Interviewer: The target is a PqqD family protein from Oscillospiraceae: MKLNPDFLTHTMDGAALVVPTSDAPFHGLVQGNKTVGVILECLEHDTTEQEIVDTLCERYEGDRAEMAQDVADVIAKLRGIGAIDD

The starting binder is a nanobody, numbered sequentially along its chain: QVQLVESGGGLVQAGGSLRLSCAASGATSSLIEVTWFRQAPGKEREFVAAVVLRVGITTYLPSVKGRFTISRDNAKNTVYLQMSSLKPEDTAVYYCGGNRKISVVGPRDQDYWGQGTQVTVSS

Predicted starting complex, target first:
């Protein structure tokens, strides 16, 4: 899975933004925190949920099961707006 | 079952602010995403903003980004819509919708609806 190229991403300190292009199936603006920003970076290339969780566990302290659920929720939102290419 | 109740609507002058609340009761642990919609007279119900309750990811209609902020207080089972820099075009009945799963933010995807709260912005 990877980001649909019809969506653009912008990351900054403490925030992440997903901006649809005119070709995107959903035209709302998505905003997330720093963790969402890391997930979006992973999705710049073809990847898996497990690889994304591994990356978060390398960068942040916390329970792996909670990070896996957070990743699952973010991916579900991105799929729901059509922002994920499989 | 989940009940959603909106509050905080009213009459405000252009440039003013309001805070809407969407209070959830019942089986609230099943709520995954809460979405604000609005419906102006003669218009279809329009998406405004959404929040995924567990992770806090937010989504905004482009015309309200920077003016409206959606937030949640999970301890109170309440979602807020802080509206600032209000314009006459923001006049509508505002509805909160709730979902048991993360989904597309359309009206047809909502499992639960509140009754709505009127927001009127005078020029």
């Amino acid at each position: 899975m990877k980001l649909n190229p019809d969506f653009l991403t912008h990351t900054m300190d403490g925030a992440a933004l997903v901006v649809p292009t005119s070709d995107a199936p959903f035209h709302g603006l998505v905003q997330g925190n720093k963790t969402v920003g890391v997930i979006l970076e992973c999705l710049e290339h073809d990847t898996t949920e497990q690889e994304i969780v591994d990356t978060l566990c390398e960068r942040y302290e916390g329970d792996r099961a909670e990070m896996a659920q957070d990743v699952a929720d973010v991916i579900a939102k991105l799929r729901g707006i059509g922002a994920i290419d499989d | 079952q989940v009940q959603l109740v909106e509050s905080g609507g009213g009459l405000v002058q252009a440039g003013g602010s309001l805070r809407l609340s969407c209070a959830a009761s019942g089986a609230t642990s099943s709520l995954i995403e809460v979405t604000w919609f609005r419906q102006a007279p003669g218009k279809e119900r329009e998406f405004v903003a959404a929040v995924v309750l567990r992770v806090g990811i937010t989504t905004y209609l482009p015309s309200v980004k920077g003016r409206f902020t959606i937030s949640r207080d999970n301890a109170k089972n309440t979602v807020y819509l802080q509206m600032s820099s209000l314009k006459p075009e923001d006049t509508a009945v505002y509805y909160c919708g709730g979902n048991r799963k993360i989904s597309v933010v359309g009206p047809r995807d909502q499992d639960y609806w509140g009754q709505g709260t009127q927001v009127t912005v005078s020029s």

How does it sit?

Designer: Its CDR2 and neighbouring framework pair with the target's Leu29–Gln31 strand. CDR2 and CDR3 lie against the helical surface from target Glu66 to Gly80, where CDR1's Glu33 forms a salt bridge with target Lys77. Binder Phe47 and Val105 touch Phe26 in a target loop. Every structure and outcome here is computed, with no experimental confirmation.

Interviewer: Does Ile57Tyr/Thr58Tyr/Val104Phe make it a weaker binder?

Designer: Yes, far weaker in the prediction, with no reliable pose. In the parent, CDR2's Ile57 touches target Val30 and Lys77, Thr58 pairs with Gln31's backbone, and CDR3's Val104 meets target Gly80. Three aromatic rings may crowd the interface, but their effects can't be separated.

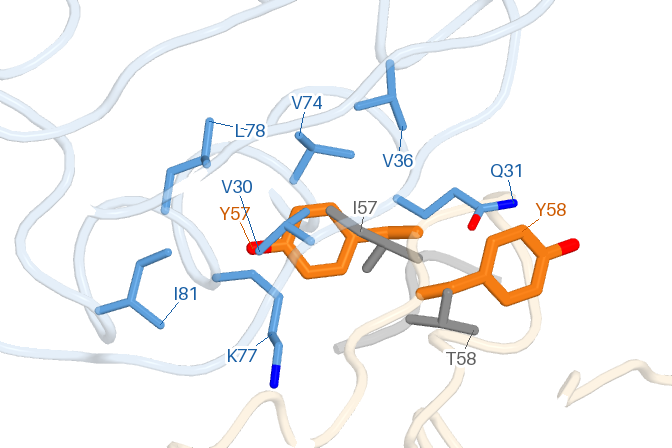
Ile57Tyr and Thr58Tyr near target Val30, Gln31 and Lys77, with old side chains gray, new ones orange and target residues blue. The close-ups each come from a single predicted structure, whose polar contacts are dashed; the text goes by what most predictions agree on, which may be fewer bonds.

Interviewer: What consequence does Arg54Val have?

Designer: Predicted binding becomes much weaker, and the pose is uncertain. CDR2's Arg54 forms salt bridges with target Asp70 and Asp73, touches Gln69 and hydrogen-bonds to Glu66's backbone. Valine presumably lacks the charge and reach for this acidic patch.

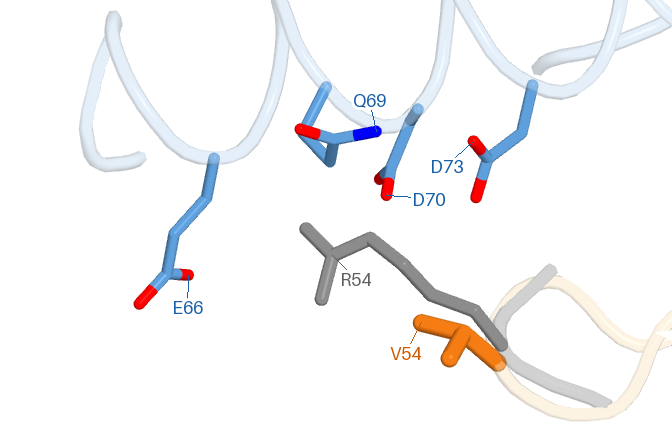
Arg54Val laid onto the parent's pose, beside target Asp70 and Asp73.

Interviewer: With Glu33Asp/Ile57Leu/Val105Ala, does the binder hold on differently?

Designer: Yes, it is predicted to lose its hold badly, leaving no dependable pose. Aspartate shortens the binder's reach toward target Lys77, alanine offers less surface to Phe26, and leucine reshapes the side chain against Val30. Any could contribute.

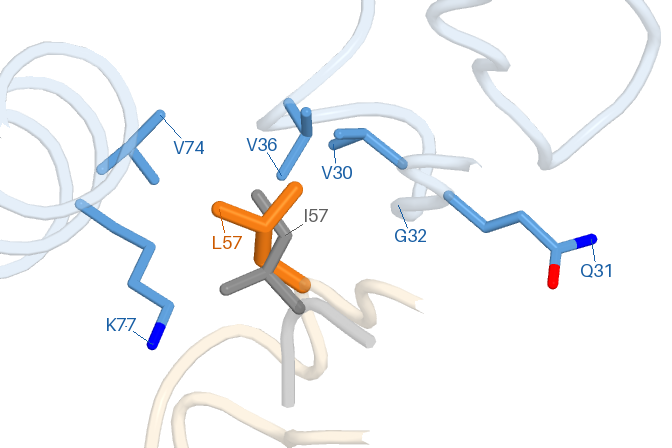
Ile57Leu near target Val30, Val36 and Lys77.

Interviewer: Is Thr59Asp expected to keep, gain or lose binding?

Designer: Likely to lose a great deal, with no convincing pose. CDR2's Thr59 nestles against target Phe26, Gly28 and Val30, a largely nonpolar spot where burying a charge is probably costly.

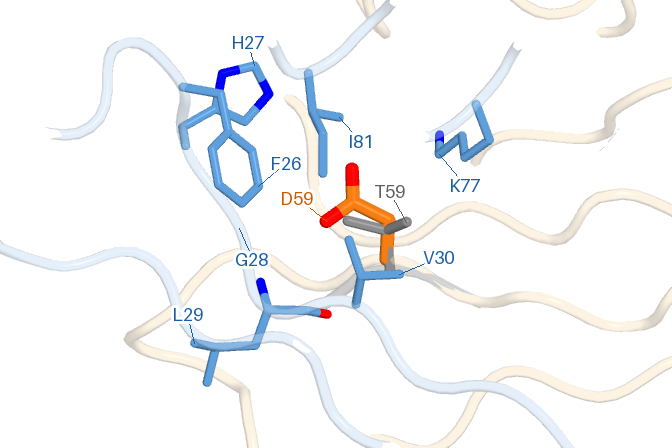
Thr59Asp beside target Phe26, Gly28 and Val30.

Interviewer: How would you categorise Arg54Glu/Thr58Leu/Thr59Pro?

Designer: Strongly affinity-reducing by prediction, with the pose unresolved. Glutamate would face the target's like-charged Asp70 and Asp73, while proline may distort the binder strand that pairs with Leu29 and Gln31. Leucine's share is unknown.

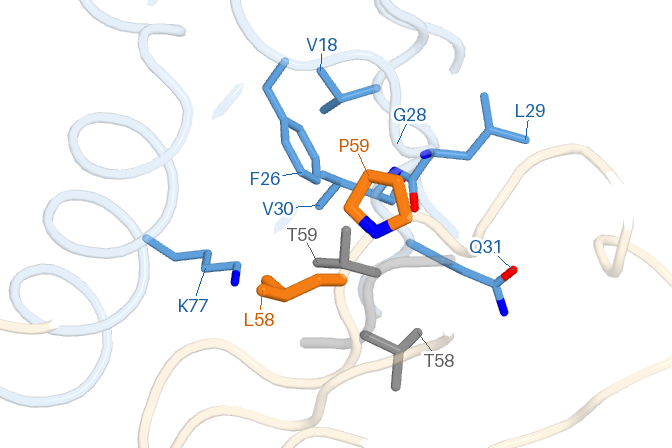
Thr59Pro and Thr58Leu laid onto the parent's pose, near target Leu29, Val30 and Gln31.

Interviewer: Does Thr58Ser weaken binding?

Designer: Not weaker, just about equivalent in the prediction. Serine keeps the backbone pairing with target Gln31 and adds another hydrogen bond to that backbone, while binder Thr59 loses touch with target Gly28. The parent stays.

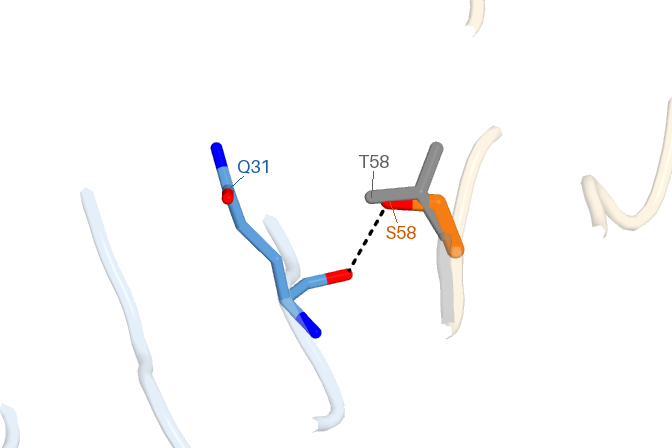
Thr58Ser beside target Gln31.

Interviewer: What does Thr58Ile do?

Designer: Predicted binding is essentially unchanged, so threonine stays. The bond to target Gln31 persists without a hydroxyl, as expected for a contact between backbones.

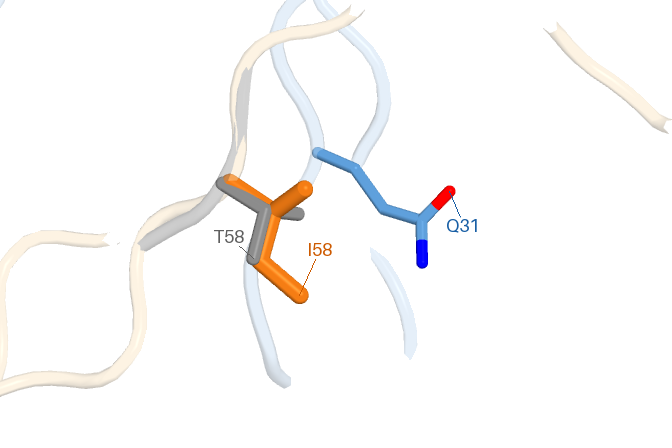
Thr58Ile beside target Gln31.

Interviewer: If we swap in Thr59Asn, does the hold change?

Designer: Yes, the modelled hold is far poorer, and no trustworthy pose emerges. Asparagine is neutral, so charge can't be the whole problem here. Threonine's compact, branched shape and methyl group probably suit target Phe26, Gly28 and Val30 better.

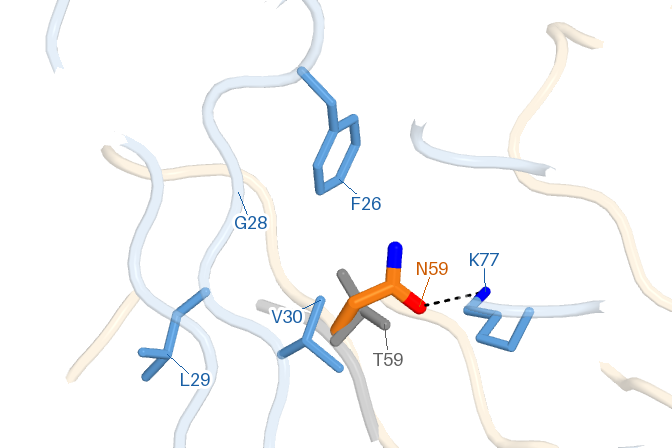
Thr59Asn near target Phe26, Gly28 and Val30.

Interviewer: Should Ala50Gly/Arg54Ile/Ile102Phe keep, gain or lose binding?

Designer: It is expected to lose heavily, without a settled pose. CDR2's Ala50 only grazes target Lys77, whereas CDR3's Ile102 rests on Asp73, Ala76 and Lys77. Losing the binder's arginine could suffice, given Arg54Val, so the other substitutions can't be judged.

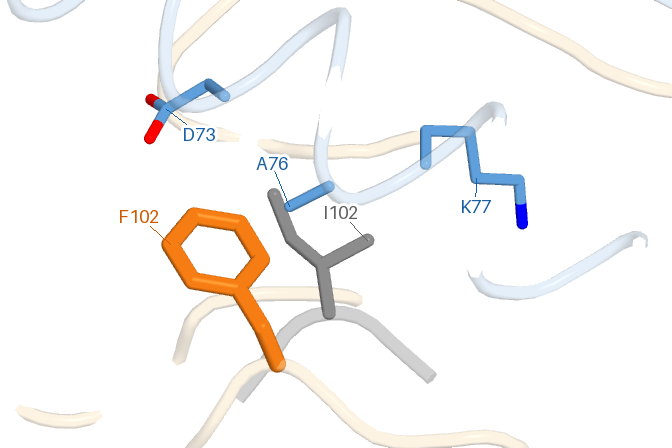
Ile102Phe laid onto the parent's pose, against target Asp73, Ala76 and Lys77.

Interviewer: Where does Val55Ile fall on affinity?

Designer: It is predicted to be affinity-enhancing, and becomes the parent. This CDR2 residue keeps its contacts with target Asp70 and Asp73 and now reaches Val74, so the extra carbon plausibly improves the fit against the helix. Binder Arg54 shifts its hydrogen bond from Glu66's backbone to Gln69's, and binder Ile57 now lies against target Val36 and Val74.

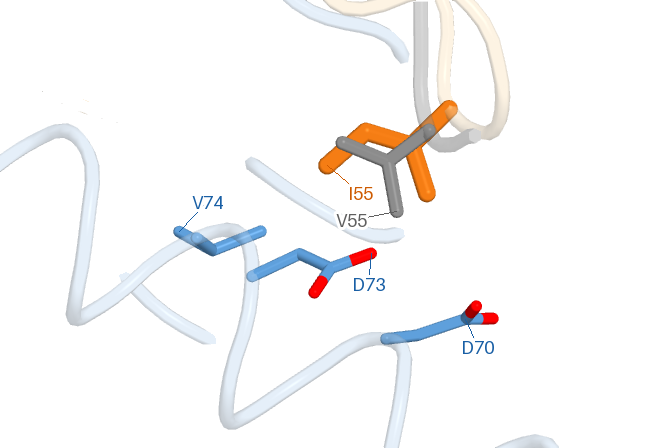
Val55Ile against target Asp70, Asp73 and Val74.

Interviewer: Is the Arg54Ser/Ile57Val/Ser103Met mutant a weaker binder?

Designer: Yes, much weaker as modelled, with no clear pose. It gives up arginine's salt bridges, trims the side chain against target Val36 and Val74, and enlarges CDR3's Ser103 beside target Gly80. The arginine is a likely cause, though not isolated.

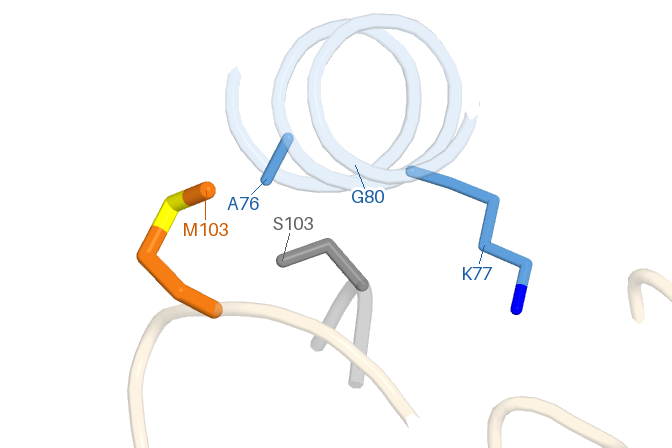
Ser103Met laid onto the parent's pose, near target Ala76, Lys77 and Gly80.

Interviewer: What follows from Ile57Thr/Thr58Pro/Ser103Thr?

Designer: Predicted binding falls steeply, and the pose is unreliable. The binder also changes beside target Gln31 and Gly80, but one suspect is Thr57, a smaller, polar residue facing the target's nonpolar Val36 and Val74.

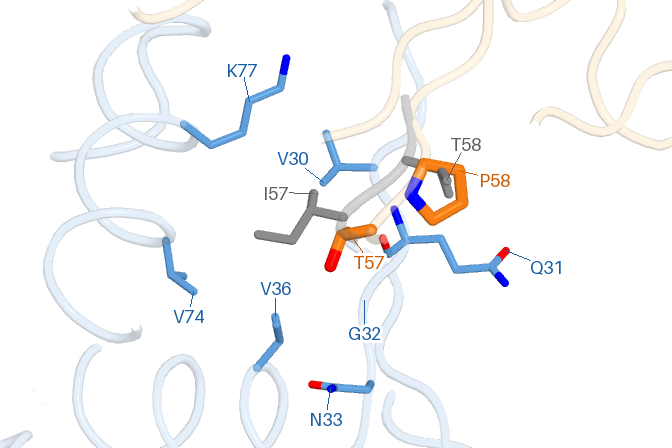
Ile57Thr and Thr58Pro laid onto the parent's pose, near target Gln31, Val36 and Val74.

Interviewer: Does Ile57Leu/Thr58Ala/Thr59Ser hold on any differently?

Designer: Yes, its predicted hold is weaker. Leu57 keeps target Val36 but trades Val74 for Val30 and Lys77, and Ala58 preserves the pairing with Gln31. Ser59 retains only target Val30, losing Phe26 and Gly28. That thinner packing may contribute.

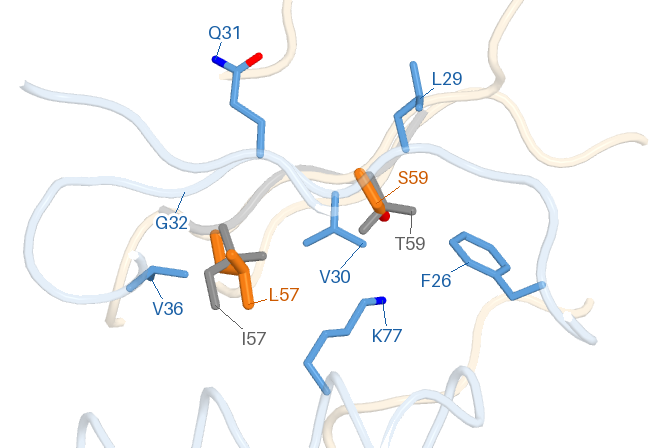
Ile57Leu and Thr59Ser near target Phe26, Val30 and Val36.

Interviewer: Would Arg54Thr keep, gain or lose binding?

Designer: It is likely to lose binding. Threonine hydrogen-bonds to target Asp73, but the salt bridges and Gln69 contacts disappear. Binder Ile57 gains contact with target Lys77, apparently too little to compensate.

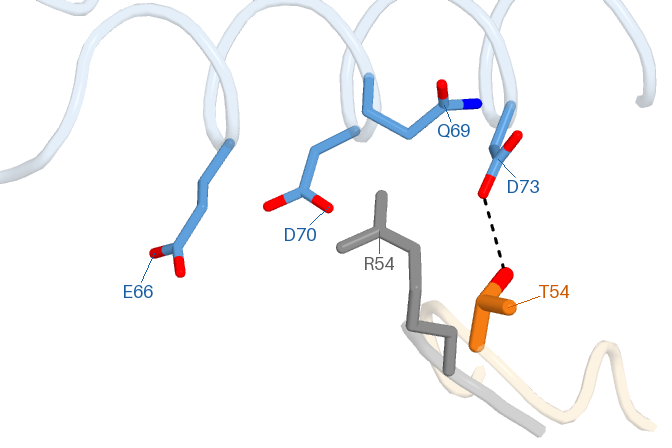
Arg54Thr near target Gln69, Asp70 and Asp73.

Interviewer: Which category fits Arg54Lys?

Designer: Affinity-reducing, in the prediction. Lysine keeps the salt bridge with target Asp70 but loses Asp73 and Gln69. Positive charge alone seems insufficient: arginine's broad guanidinium group can engage several partners at once.

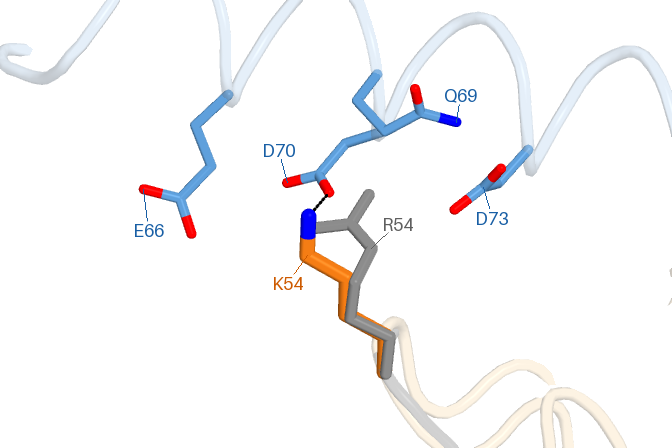
Arg54Lys near target Gln69, Asp70 and Asp73.

Interviewer: Does Ile32Leu/Ala50Ser/Thr58Pro weaken the binder?

Designer: Not weaker; it is predicted to be stronger, and becomes the parent. Ser50 adds a hydrogen bond to target Lys77. Pro58 rests against target Gln31 and keeps the backbone bond, presumably through its carbonyl, since proline has no amide hydrogen. CDR1's residue 32 makes no lasting target contact before or after. Meanwhile, binder Ile57 loses target Val74 and Thr59 loses Phe26. The new contacts may outweigh these losses, but no single substitution can be credited.

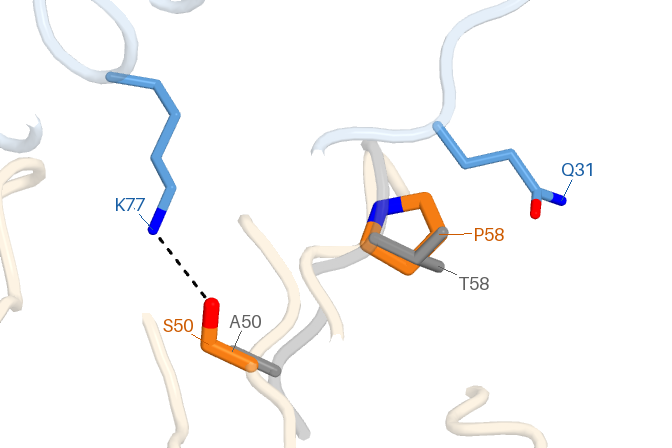
Thr58Pro and Ala50Ser beside target Gln31 and Lys77.

Interviewer: What is the consequence of Ile55Lys/Pro58Ser/Thr59Trp?

Designer: Predicted binding becomes far weaker, with no credible pose. Lysine might seem suited to target Asp70 and Asp73, but it replaces isoleucine's packing there, and serine gives up proline's packing on Gln31. Tryptophan may overfill Thr59's place against target Gly28, Val30 and Lys77. These effects remain entangled.

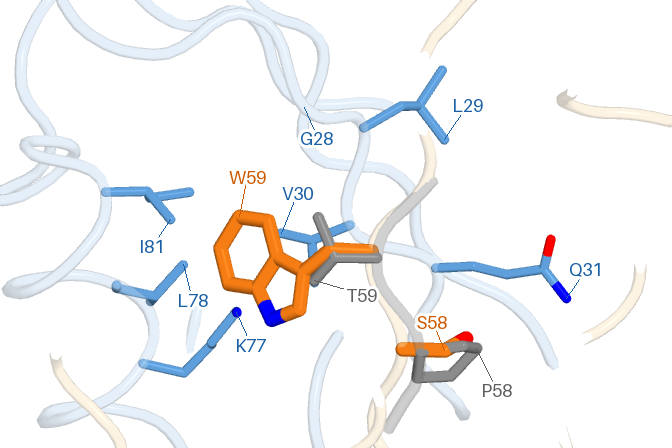
Thr59Trp and Pro58Ser laid onto the parent's pose, near target Gly28, Val30 and Gln31.

Interviewer: With Arg54Lys/Ile57Thr/Thr59Val, does the hold change?

Designer: Yes, it drops sharply in the prediction, and the pose is doubtful. Lysine alone already weakens predicted binding. Threonine adds polarity beside target Val36, and valine keeps Thr59's shape but removes its hydroxyl. Either could deepen the loss.

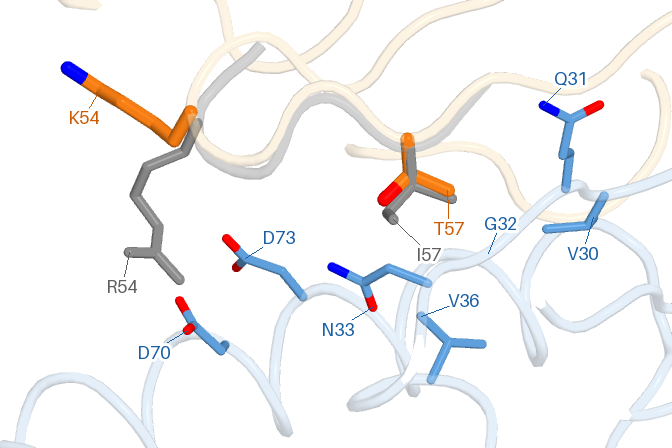
Arg54Lys and Ile57Thr laid onto the parent's pose, near target Val36, Asp70 and Asp73.

Interviewer: Which design comes out best overall?

Designer: The one carrying Ile32Leu/Ala50Ser/Val55Ile/Thr58Pro, which has a confidently modelled interface and is predicted to bind far better than the start.

Its sequence is: QVQLVESGGGLVQAGGSLRLSCAASGATSSLLEVTWFRQAPGKEREFVASVVLRIGIPTYLPSVKGRFTISRDNAKNTVYLQMSSLKPEDTAVYYCGGNRKISVVGPRDQDYWGQGTQVTVSS

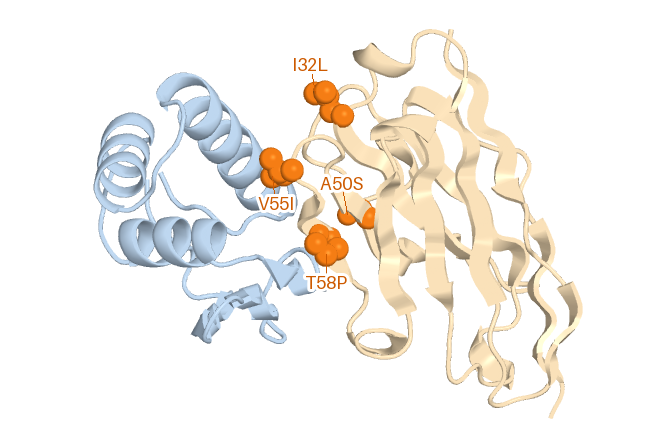
The whole final complex, with the target pale blue, the binder pale orange and side chains that differ from the start as orange spheres.

Interviewer: What does this target want from a binder?

Designer: The predictions favor an interface centred on CDR2. They favor arginine at 54, spanning target Asp70 and Asp73, and isoleucine over valine at 55, against the same helix. Threonine suits 59, beside target Gly28 and Val30. Isoleucine at 57, against target Val36, is the safest choice, although it is only ever changed alongside other positions.

Binder positions 58 and 60 pair with the backbone of target Gln31 and Leu29. Position 58 accepts serine or isoleucine, and the best design has proline. That design also offers polar partners to target Lys77 through Glu33 and Ser50, nonpolar packing on the helix through Ile102, and cover for Phe26 through Phe47 and Val105.

The predictions argue against replacing Arg54, even with lysine, and against aspartate or asparagine at 59. Mutants that introduce aromatic rings at the interface also fare poorly, though always with other substitutions present.